# Tuning a minibinder against a Helicobacter pylori periplasmic binding family protein

The target is a periplasmic binding family protein from Helicobacter pylori.

Target sequence: MDNFGLKYVKFGRADISVEKIVKENPEIIFIWWISPLSPEDVLNNPKFSTIKAIKNKQVYKLPTMDIGGPRAPLISLYIALKAHPEAFKGVDINAMIKDYYKVVFGLNDTEIEPFLWH

Starting binder: MSELEKFLYNAARFIPDPEEREEALRDFERFVRIRRRLASSREAREFGLAGLSREDLDLVDSFLRRIAEVFTRFAEDKGAAEEFMRLYRRAQA

Computed backbone of the complex, before any changes:
């Protein structure tokens, strides 16, 4: 019953150990936005060198947004787009992000820029 | 509808349980009305959600959490993501 071709781990939480991450051997790693780590810090850490995500350079830092708040659909969609980019071909996610923040949070273009996905 | 609204609408349609789906579609209609009020209000744009009642804030939060659950399936089920995108693309034709 494992329809997962993809596993992921969030870094920067106190309850996640190096041993657990290595055991899970995720195919993609998402770093929580509050963490001081960059994707390069994770990619270059020798303790993680055997992990699939490191070997395949599938390490991303989540945009500056809370996972459990009104931004939850955008985070869930971001993860899905990174997991299956071919399924979502042609989707302009940044246009959706701009529209969401302008309407729901009242932000202008300058304030939205840090939330855009790359 | 904006592209975001189309995405949210089709996510609600993608809910498999008929009762949950119908409820989500009603919530979507209310969400769109709330969103239009936010778009037309200078006070709301300046302070974000400050112009909304507690009931409207709870609806926005509840609806968007339900949609997030739909999108979460896509990371774990490529087939669901592909089927959703077929639905979404047909809705644009």
């Amino acid at each position: 019953m494992d329809n997962f071709g993809l596993k992921y781990v969030k870094f920067g939480r106190a309850d996640i150990s190096v041993e657990k991450i290595v055991k899970e051997n995720p195919e993609i790693i998402f770093i929580w936005w509050i963490s001081p780590l960059s994707p390069e810090d994770v990619l270059n850490n020798p303790k993680f060198s055997t992990i699939k995500a490191i070997k395949n350079k599938q390490v991303y830092k989540l945009p500056t947004m809370d996972i459990g708040g009104p931004r939850a659909p955008l985070i869930s969609l971001y993860i899905a787009l990174k997991a299956h980019p071919e399924a979502f071909k042609g989707v302009d996610i940044n246009a959706m992000i701009k529209d969401y923040y302008k309407v729901v949070f009242g932000l202008n273009d300058t304030e939205i820029e840090p939330f855009l996905w790359h | 509808m904006s592209e975001l609204e189309k995405f949210l609408y089709n996510a609600a349609r993608f809910i498999p349980d008929p009762e949950e789906r119908e409820e989500a579609l009603r919530d979507f209609e209310r969400f769109v009305r709330i969103r239009r009020r936010l778009a037309s209000s200078r006070e709301a744009r300046e302070f974000g959600l400050a112009g909304l009642s507690r009931e409207d804030l709870d609806l926005v939060d509840s609806f968007l959490r339900r949609i997030a659950e739909v999108f979460t399936r896509f990371a774990e089920d490529k087939g669901a993501a592909e089927e959703f995108m077929r639905l979404y693309r047909r809705a644009q034709a």

Every structure and outcome here reflects how a prediction model sees the interface, not a laboratory measurement.

## 1. S2K and L64M

Binder Ser2 hydrogen-bonds to target Asp99, while binder Leu64 rests against target Pro70, Pro73 and Tyr100. What happens when both side chains grow longer?

Result: The candidate is predicted to weaken binding, so the starting design remains the incumbent. No reliable pose emerges, leaving no contacts to show which mutation is responsible.

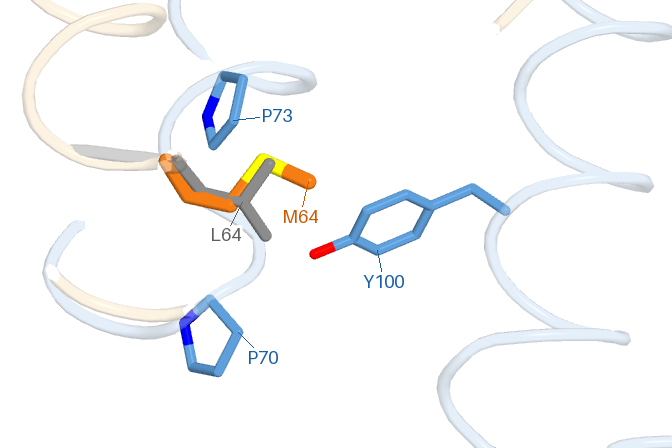
L64M near target Pro70, Pro73 and Tyr100, with the candidate overlaid on the earlier pose (old side chain gray, new orange, target residues blue). Throughout, dashed lines are the polar contacts of just the one model drawn; some don't hold up in repeat predictions, and the text doesn't count them.

## 2. F74S and E76H

In the binder's third helix, Phe74 lies against target Phe88 and its backbone hydrogen-bonds to target His84. Binder Glu76 touches target Phe4. How do serine and histidine fare here?

Result: The predicted effect is negative. The binder has no dependable placement, possibly because serine cannot replace the contact between two aromatic rings.

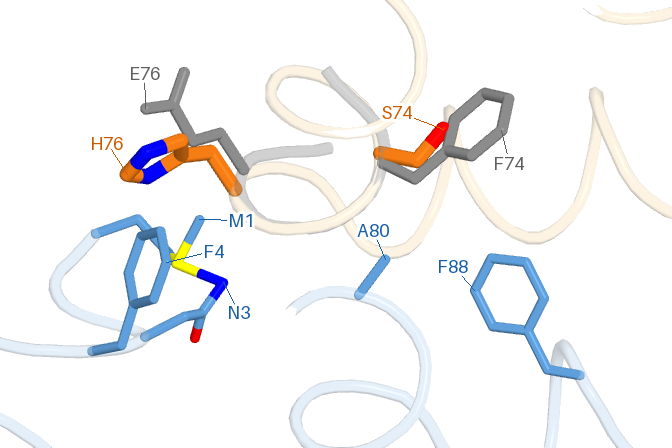
E76H and F74S with target Met1, Asn3, Phe4, Ala80 and Phe88.

## 3. F74Y and R89E

Binder Phe74, beside target Phe88, gains a hydroxyl. Binder Arg89, which hydrogen-bonds to the backbone of target Ala87 and Lys89, reverses its charge. What follows?

Result: The modelled interaction gets much weaker, and the pose is uncertain. Glutamate cannot donate arginine's hydrogen bonds, and the hydroxyl may suit a nonpolar patch poorly. Either could be the cause.

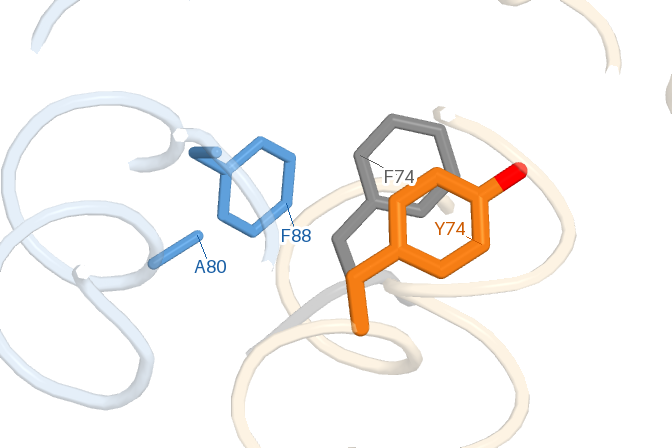
F74Y with target Ala80 and Phe88.

## 4. F47P and L64M

Binder Phe47 sits in a loop without lasting target contact, and binder Leu64 meets target Pro70, Pro73 and Tyr100. What do proline and methionine do together?

Result: The pair is predicted to strengthen binding and becomes the incumbent. Met64 keeps the same partners, Pro47 makes no stable contact, and binder Ile67 now reaches target Pro73. Proline may stiffen the loop, or flexible methionine may fit better, but neither is tested alone.

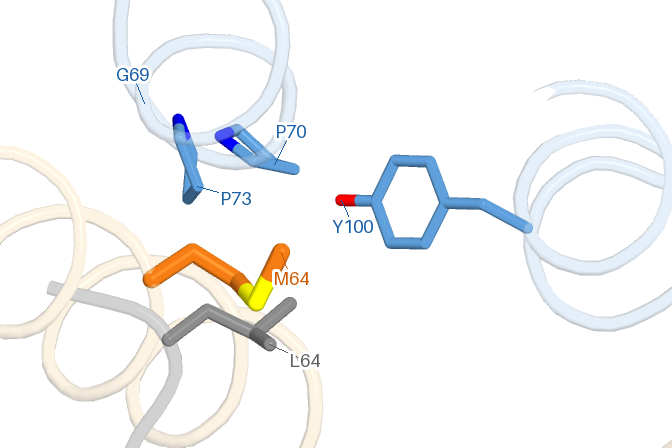
L64M with target Gly69, Pro70, Pro73 and Tyr100.

## 5. M64S and A81W

Binder Met64 covers target Pro70, Pro73 and Tyr100, and binder Ala81 touches target Phe88. What if the first shrinks and the second grows?

Result: The mutations are predicted to be harmless, and the incumbent stays. The binder docks differently: Ser64 makes a backbone hydrogen bond to target Ser76, while Trp81 contacts target Met96 and Asp99, hydrogen-bonding to the latter. The tie therefore says little about either residue in the old pose.

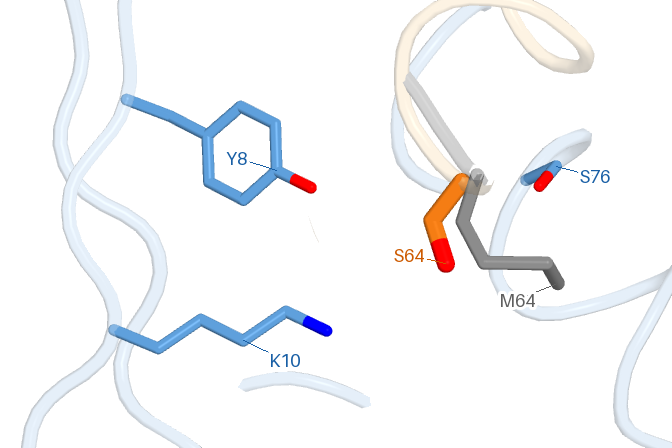
M64S with target Tyr8, Lys10 and Ser76, the old binder overlaid on the new pose.

## 6. L38H and K78M

Binder Leu38 leans on target Val104, and binder Lys78 on target His84. How does making the first more polar and the second nonpolar play out?

Result: The predicted effect is negative. His38 touches target Val103 and Val104 and hydrogen-bonds to the Val103 backbone, while Met78 still meets His84. Placing a polar ring against valines may cost more than the new bond repays.

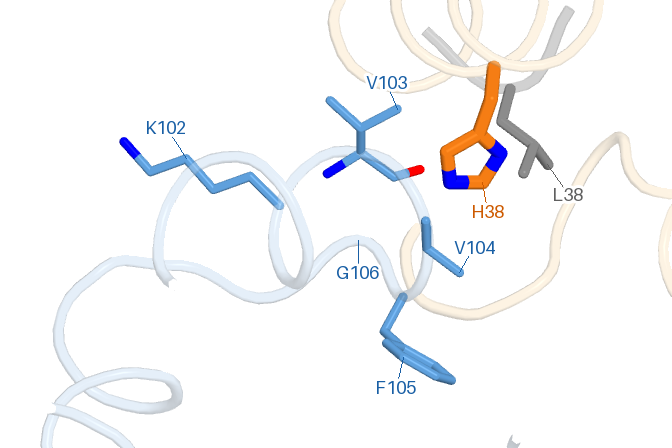
L38H with target residues Lys102 through Gly106.

## 7. A68N and M85S

Binder Ala68 sits against target Ala72 and Pro73, with a backbone hydrogen bond to target Ser76. Binder Met85 contacts target Phe88 and Val91. What do polar replacements bring?

Result: The modelled interaction gets weaker. Asn68 keeps the same partners, while Ser85 bonds to the target's Ala87 backbone but loses Val91. The pose shifts, and binder Leu4 leaves target Met96 and Tyr100. Lost nonpolar contact plausibly outweighs the added hydrogen bonding.

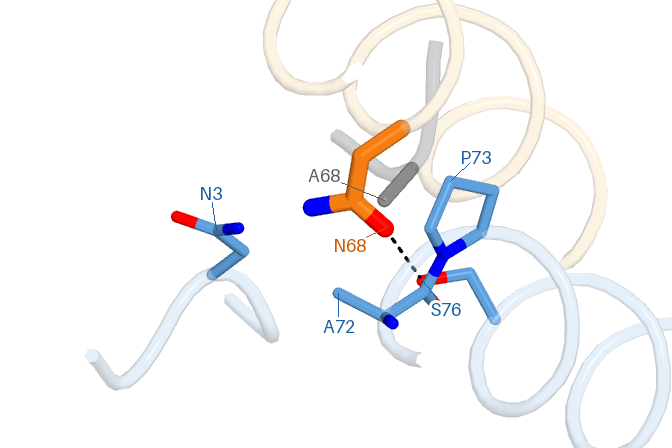
A68N with target Asn3, Ala72, Pro73 and Ser76.

## 8. L4M and M64I

Binder Leu4 nestles against target Met96, Asp99 and Tyr100, and binder Met64 against target Pro70, Pro73 and Tyr100. Are these hydrophobic side chains interchangeable?

Result: The swaps are predicted to be harmful. Met4 retains its partners, but Ile64 no longer reaches Tyr100. Shape may matter at either site, though the two effects cannot be separated.

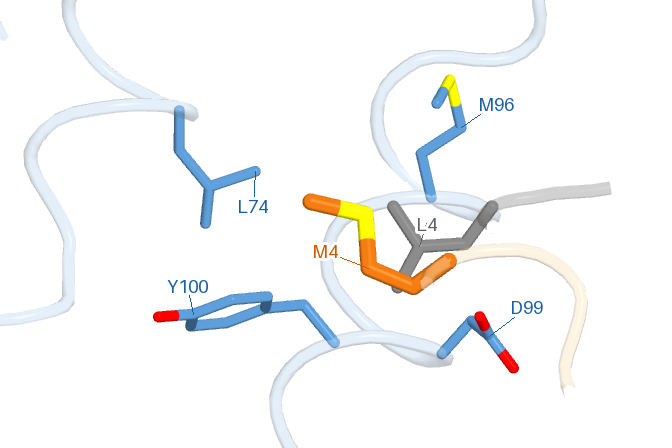
L4M with target Leu74, Met96, Asp99 and Tyr100.

## 9. F74A and R89L

Binder Phe74 contacts target Phe88 and His84, and binder Arg89 bonds to the backbone of target Ala87 and Lys89. What happens with aliphatic residues at both?

Result: The candidate is predicted to weaken binding greatly, and no trustworthy pose remains. Removing both an aromatic ring and a hydrogen-bond donor probably loosens this edge of the interface.

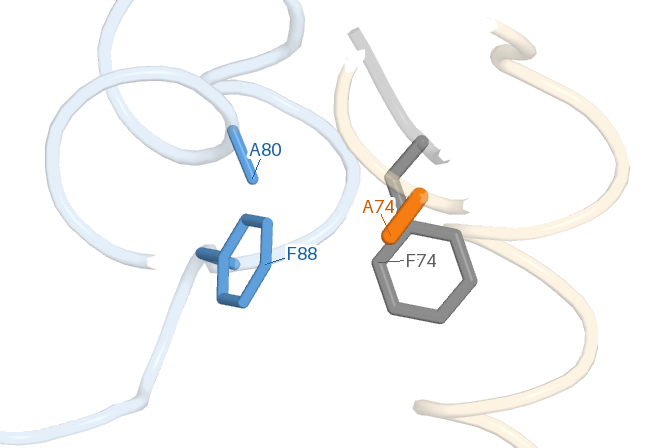
F74A with target Ala80 and Phe88.

## 10. R42G and M85Q

Binder loop residue Arg42 touches target Gly106, while binder Met85 lies on target Phe88 and Val91. How do glycine and glutamine compare?

Result: The predicted effect is strongly negative, with no clear docking position. Like serine earlier, glutamine puts a polar group at a nonpolar site, although glycine could also make its loop too flexible.

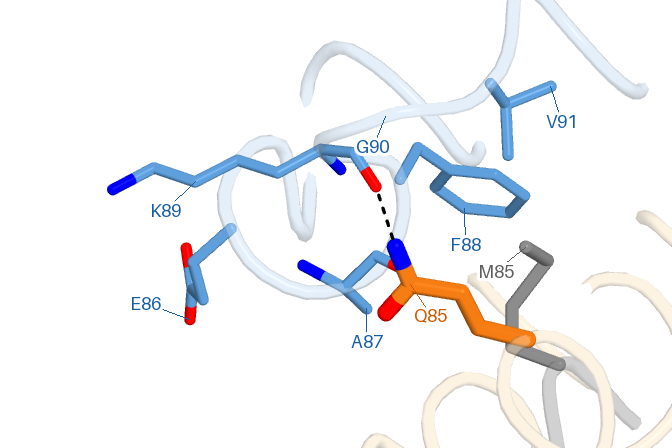
M85Q with target residues Glu86 through Val91.

## 11. F74Y and D77I

Binder Phe74 adjoins target Phe88, and binder Asp77, in the following loop, only grazes target His84. What comes of pairing tyrosine with isoleucine?

Result: This combination is predicted to be very harmful, and the pose is unresolved. Every replacement of Phe74 has accompanied a loss, suggesting a need for phenylalanine, though each comes with a second mutation.

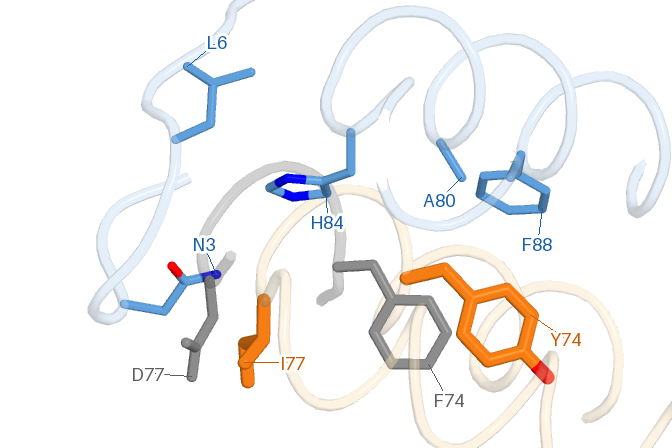
F74Y and D77I with target Asn3, Leu6, Ala80, His84 and Phe88.

## 12. R35S and L49F

Binder Arg35 forms a salt bridge with target Asp99 and touches target Val103. Binder loop residue Leu49 has no consistent target contact. What do serine and phenylalanine change?

Result: The modelled interaction gets much stronger, and this candidate becomes the incumbent. The pose shifts: Phe49 settles against target Gly69, Pro70 and Phe105, while Ser35 just brushes target Tyr100, Val104 and Phe105. Binder Ser2 trades its hydrogen bond for packing against target Asp99, Tyr100 and Val103. The ring probably covers a nonpolar patch, and serine may make room, but the credit belongs to the pair.

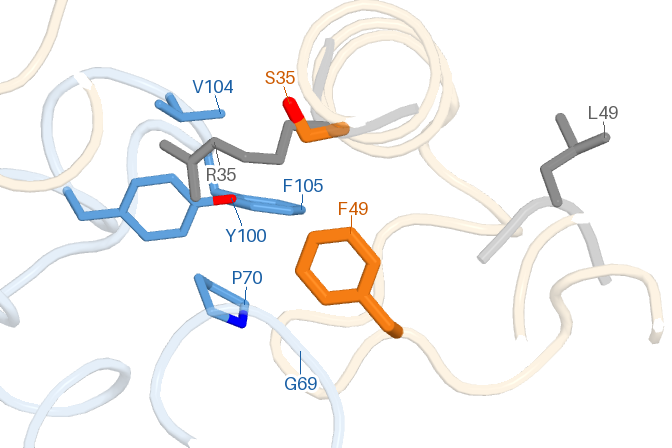
R35S and L49F with target Gly69, Pro70, Tyr100, Val104 and Phe105, the old binder overlaid on the new pose.

## 13. S2D and P47A

In the incumbent, binder Ser2 meets target Asp99, Tyr100 and Val103, and binder Pro47 now lies against target Tyr101, Leu107 and Phe115. How do aspartate and alanine fare?

Result: They are predicted to weaken binding. Asp2 still touches Tyr100 but brings a negative charge close to Asp99, and Ala47 loses proline's contacts. Repulsion and lost packing may both contribute.

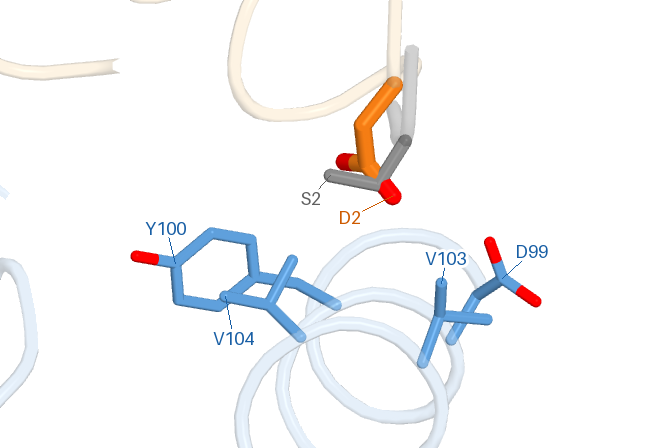
S2D with target Asp99, Tyr100, Val103 and Val104.

## 14. M64A and K78E

Binder Met64 spans target Gly69, Pro70 and Pro73, and binder Lys78 rests on target His84. What follows from trimming one and reversing the other's charge?

Result: The predicted effect is neutral, and the incumbent stands. Ala64 touches only Pro73, while Glu78 keeps His84. In a shifted pose, binder Leu8 reaches target Pro70 and binder Ser35 reaches target Gly69, perhaps compensating for methionine.

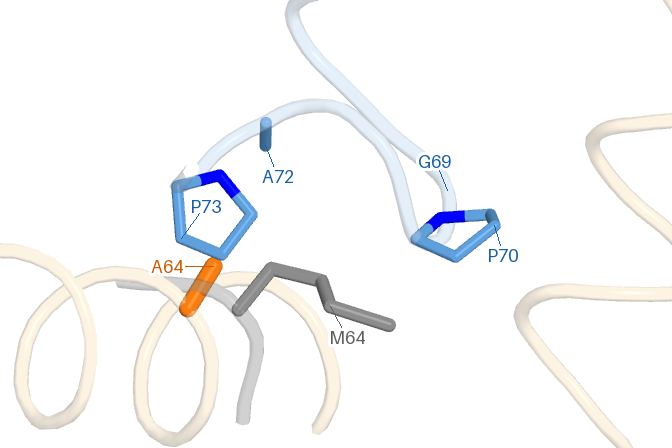
M64A with target Gly69, Pro70, Ala72 and Pro73.

## 15. E46Q and E82D

Binder Glu46 has no regular target partner, and binder Glu82 merely skims target Ala87. Do conservative changes here matter?

Result: They are predicted to be harmless, and neither is kept. Both positions remain peripheral, which probably explains the tolerance, although binder Leu4 loses touch with target Pro70.

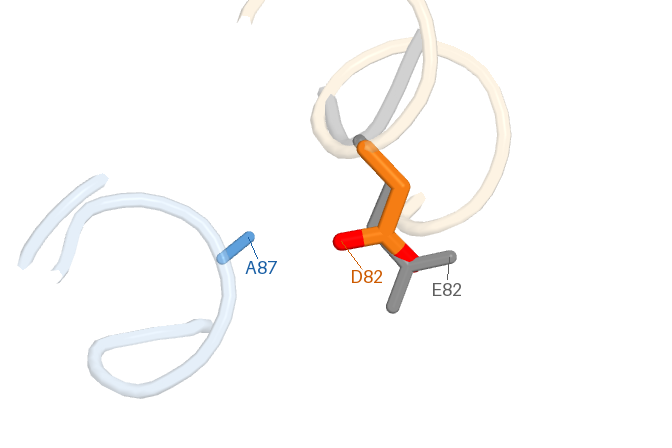
E82D with target Ala87.

## 16. E76T and A81W

Binder Glu76 lies against target Phe4, their backbones joined by a hydrogen bond. Binder Ala81 meets target Phe88. What do threonine and tryptophan do?

Result: The modelled interaction gets weaker. Trp81 contacts target Ala87 and Phe88, but Thr76 loses Phe4 and the pose shifts. That loss may be the cause, or tryptophan's bulk may displace the binder.

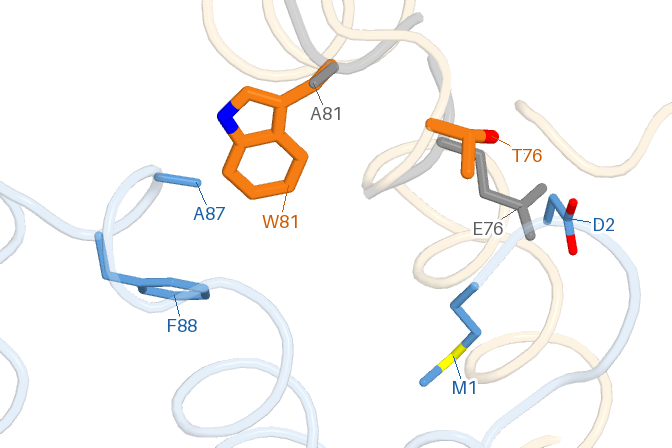
A81W and E76T with target Met1, Asp2, Ala87 and Phe88, the old binder overlaid on the new pose.

## 17. E3D and E76P

Binder Glu3 touches target Asp99 and makes a backbone hydrogen bond to it, despite their like charges. Binder Glu76 holds target Phe4. How do aspartate and proline compare?

Result: The predicted effect is strongly negative. Asp3 keeps the same interactions, but Pro76 loses Phe4 and the pose moves. As with threonine, that loss is a likely factor, and proline, which lacks a backbone NH, may also distort the helix end.

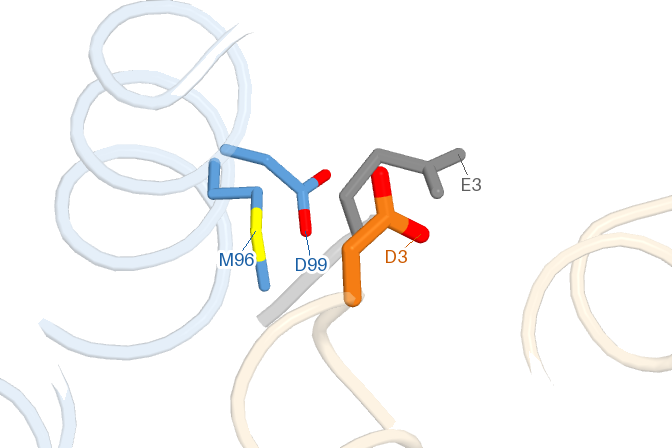
E3D with target Met96 and Asp99.

## What the target wants from a binder

The best design is candidate 12, carrying R35S, F47P, L49F and L64M. It has a confidently modelled interface and is predicted to bind much more strongly than the starting design.

Final binder: MSELEKFLYNAARFIPDPEEREEALRDFERFVRISRRLASSREAREPGFAGLSREDLDLVDSFMRRIAEVFTRFAEDKGAAEEFMRLYRRAQA

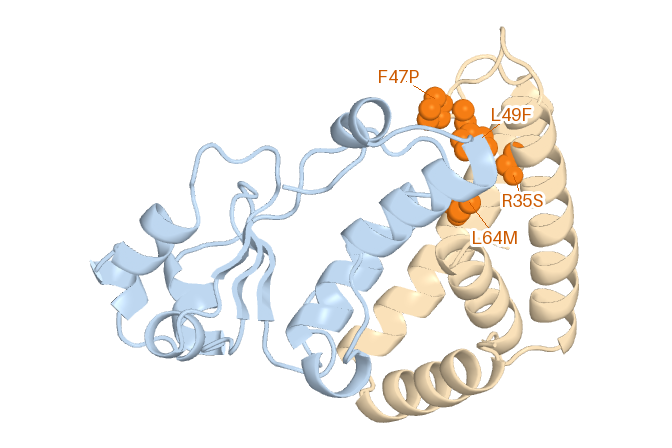
The final complex, with the target pale blue, the binder pale orange and side chains that differ from the start as orange spheres.

The predictions favor broad nonpolar coverage, though paired mutations make each single-position preference an inference. Binder Phe49 supplies an aromatic ring for target Gly69, Pro70 and Phe105, with a small serine at binder position 35. Binder Pro47 fits against target Tyr101, Leu107 and Phe115. Hydrophobic binder residues Leu4, Phe7, Ile67 and Phe71 cover target Pro73, Leu77, Met96 and Tyr100.

Around target Phe88, the predictions favor keeping the binder's Phe74, nonpolar Met85 and hydrogen-bond donor Arg89, along with binder Glu76 against target Phe4. Binder positions 46, 78 and 82 appear more forgiving, and position 64 accepts smaller residues when the pose adjusts.

The predictions argue against polar replacements at binder positions 38 and 85, an added negative charge at position 2 beside target Asp99, any tested substitute for Phe74, and proline at position 76.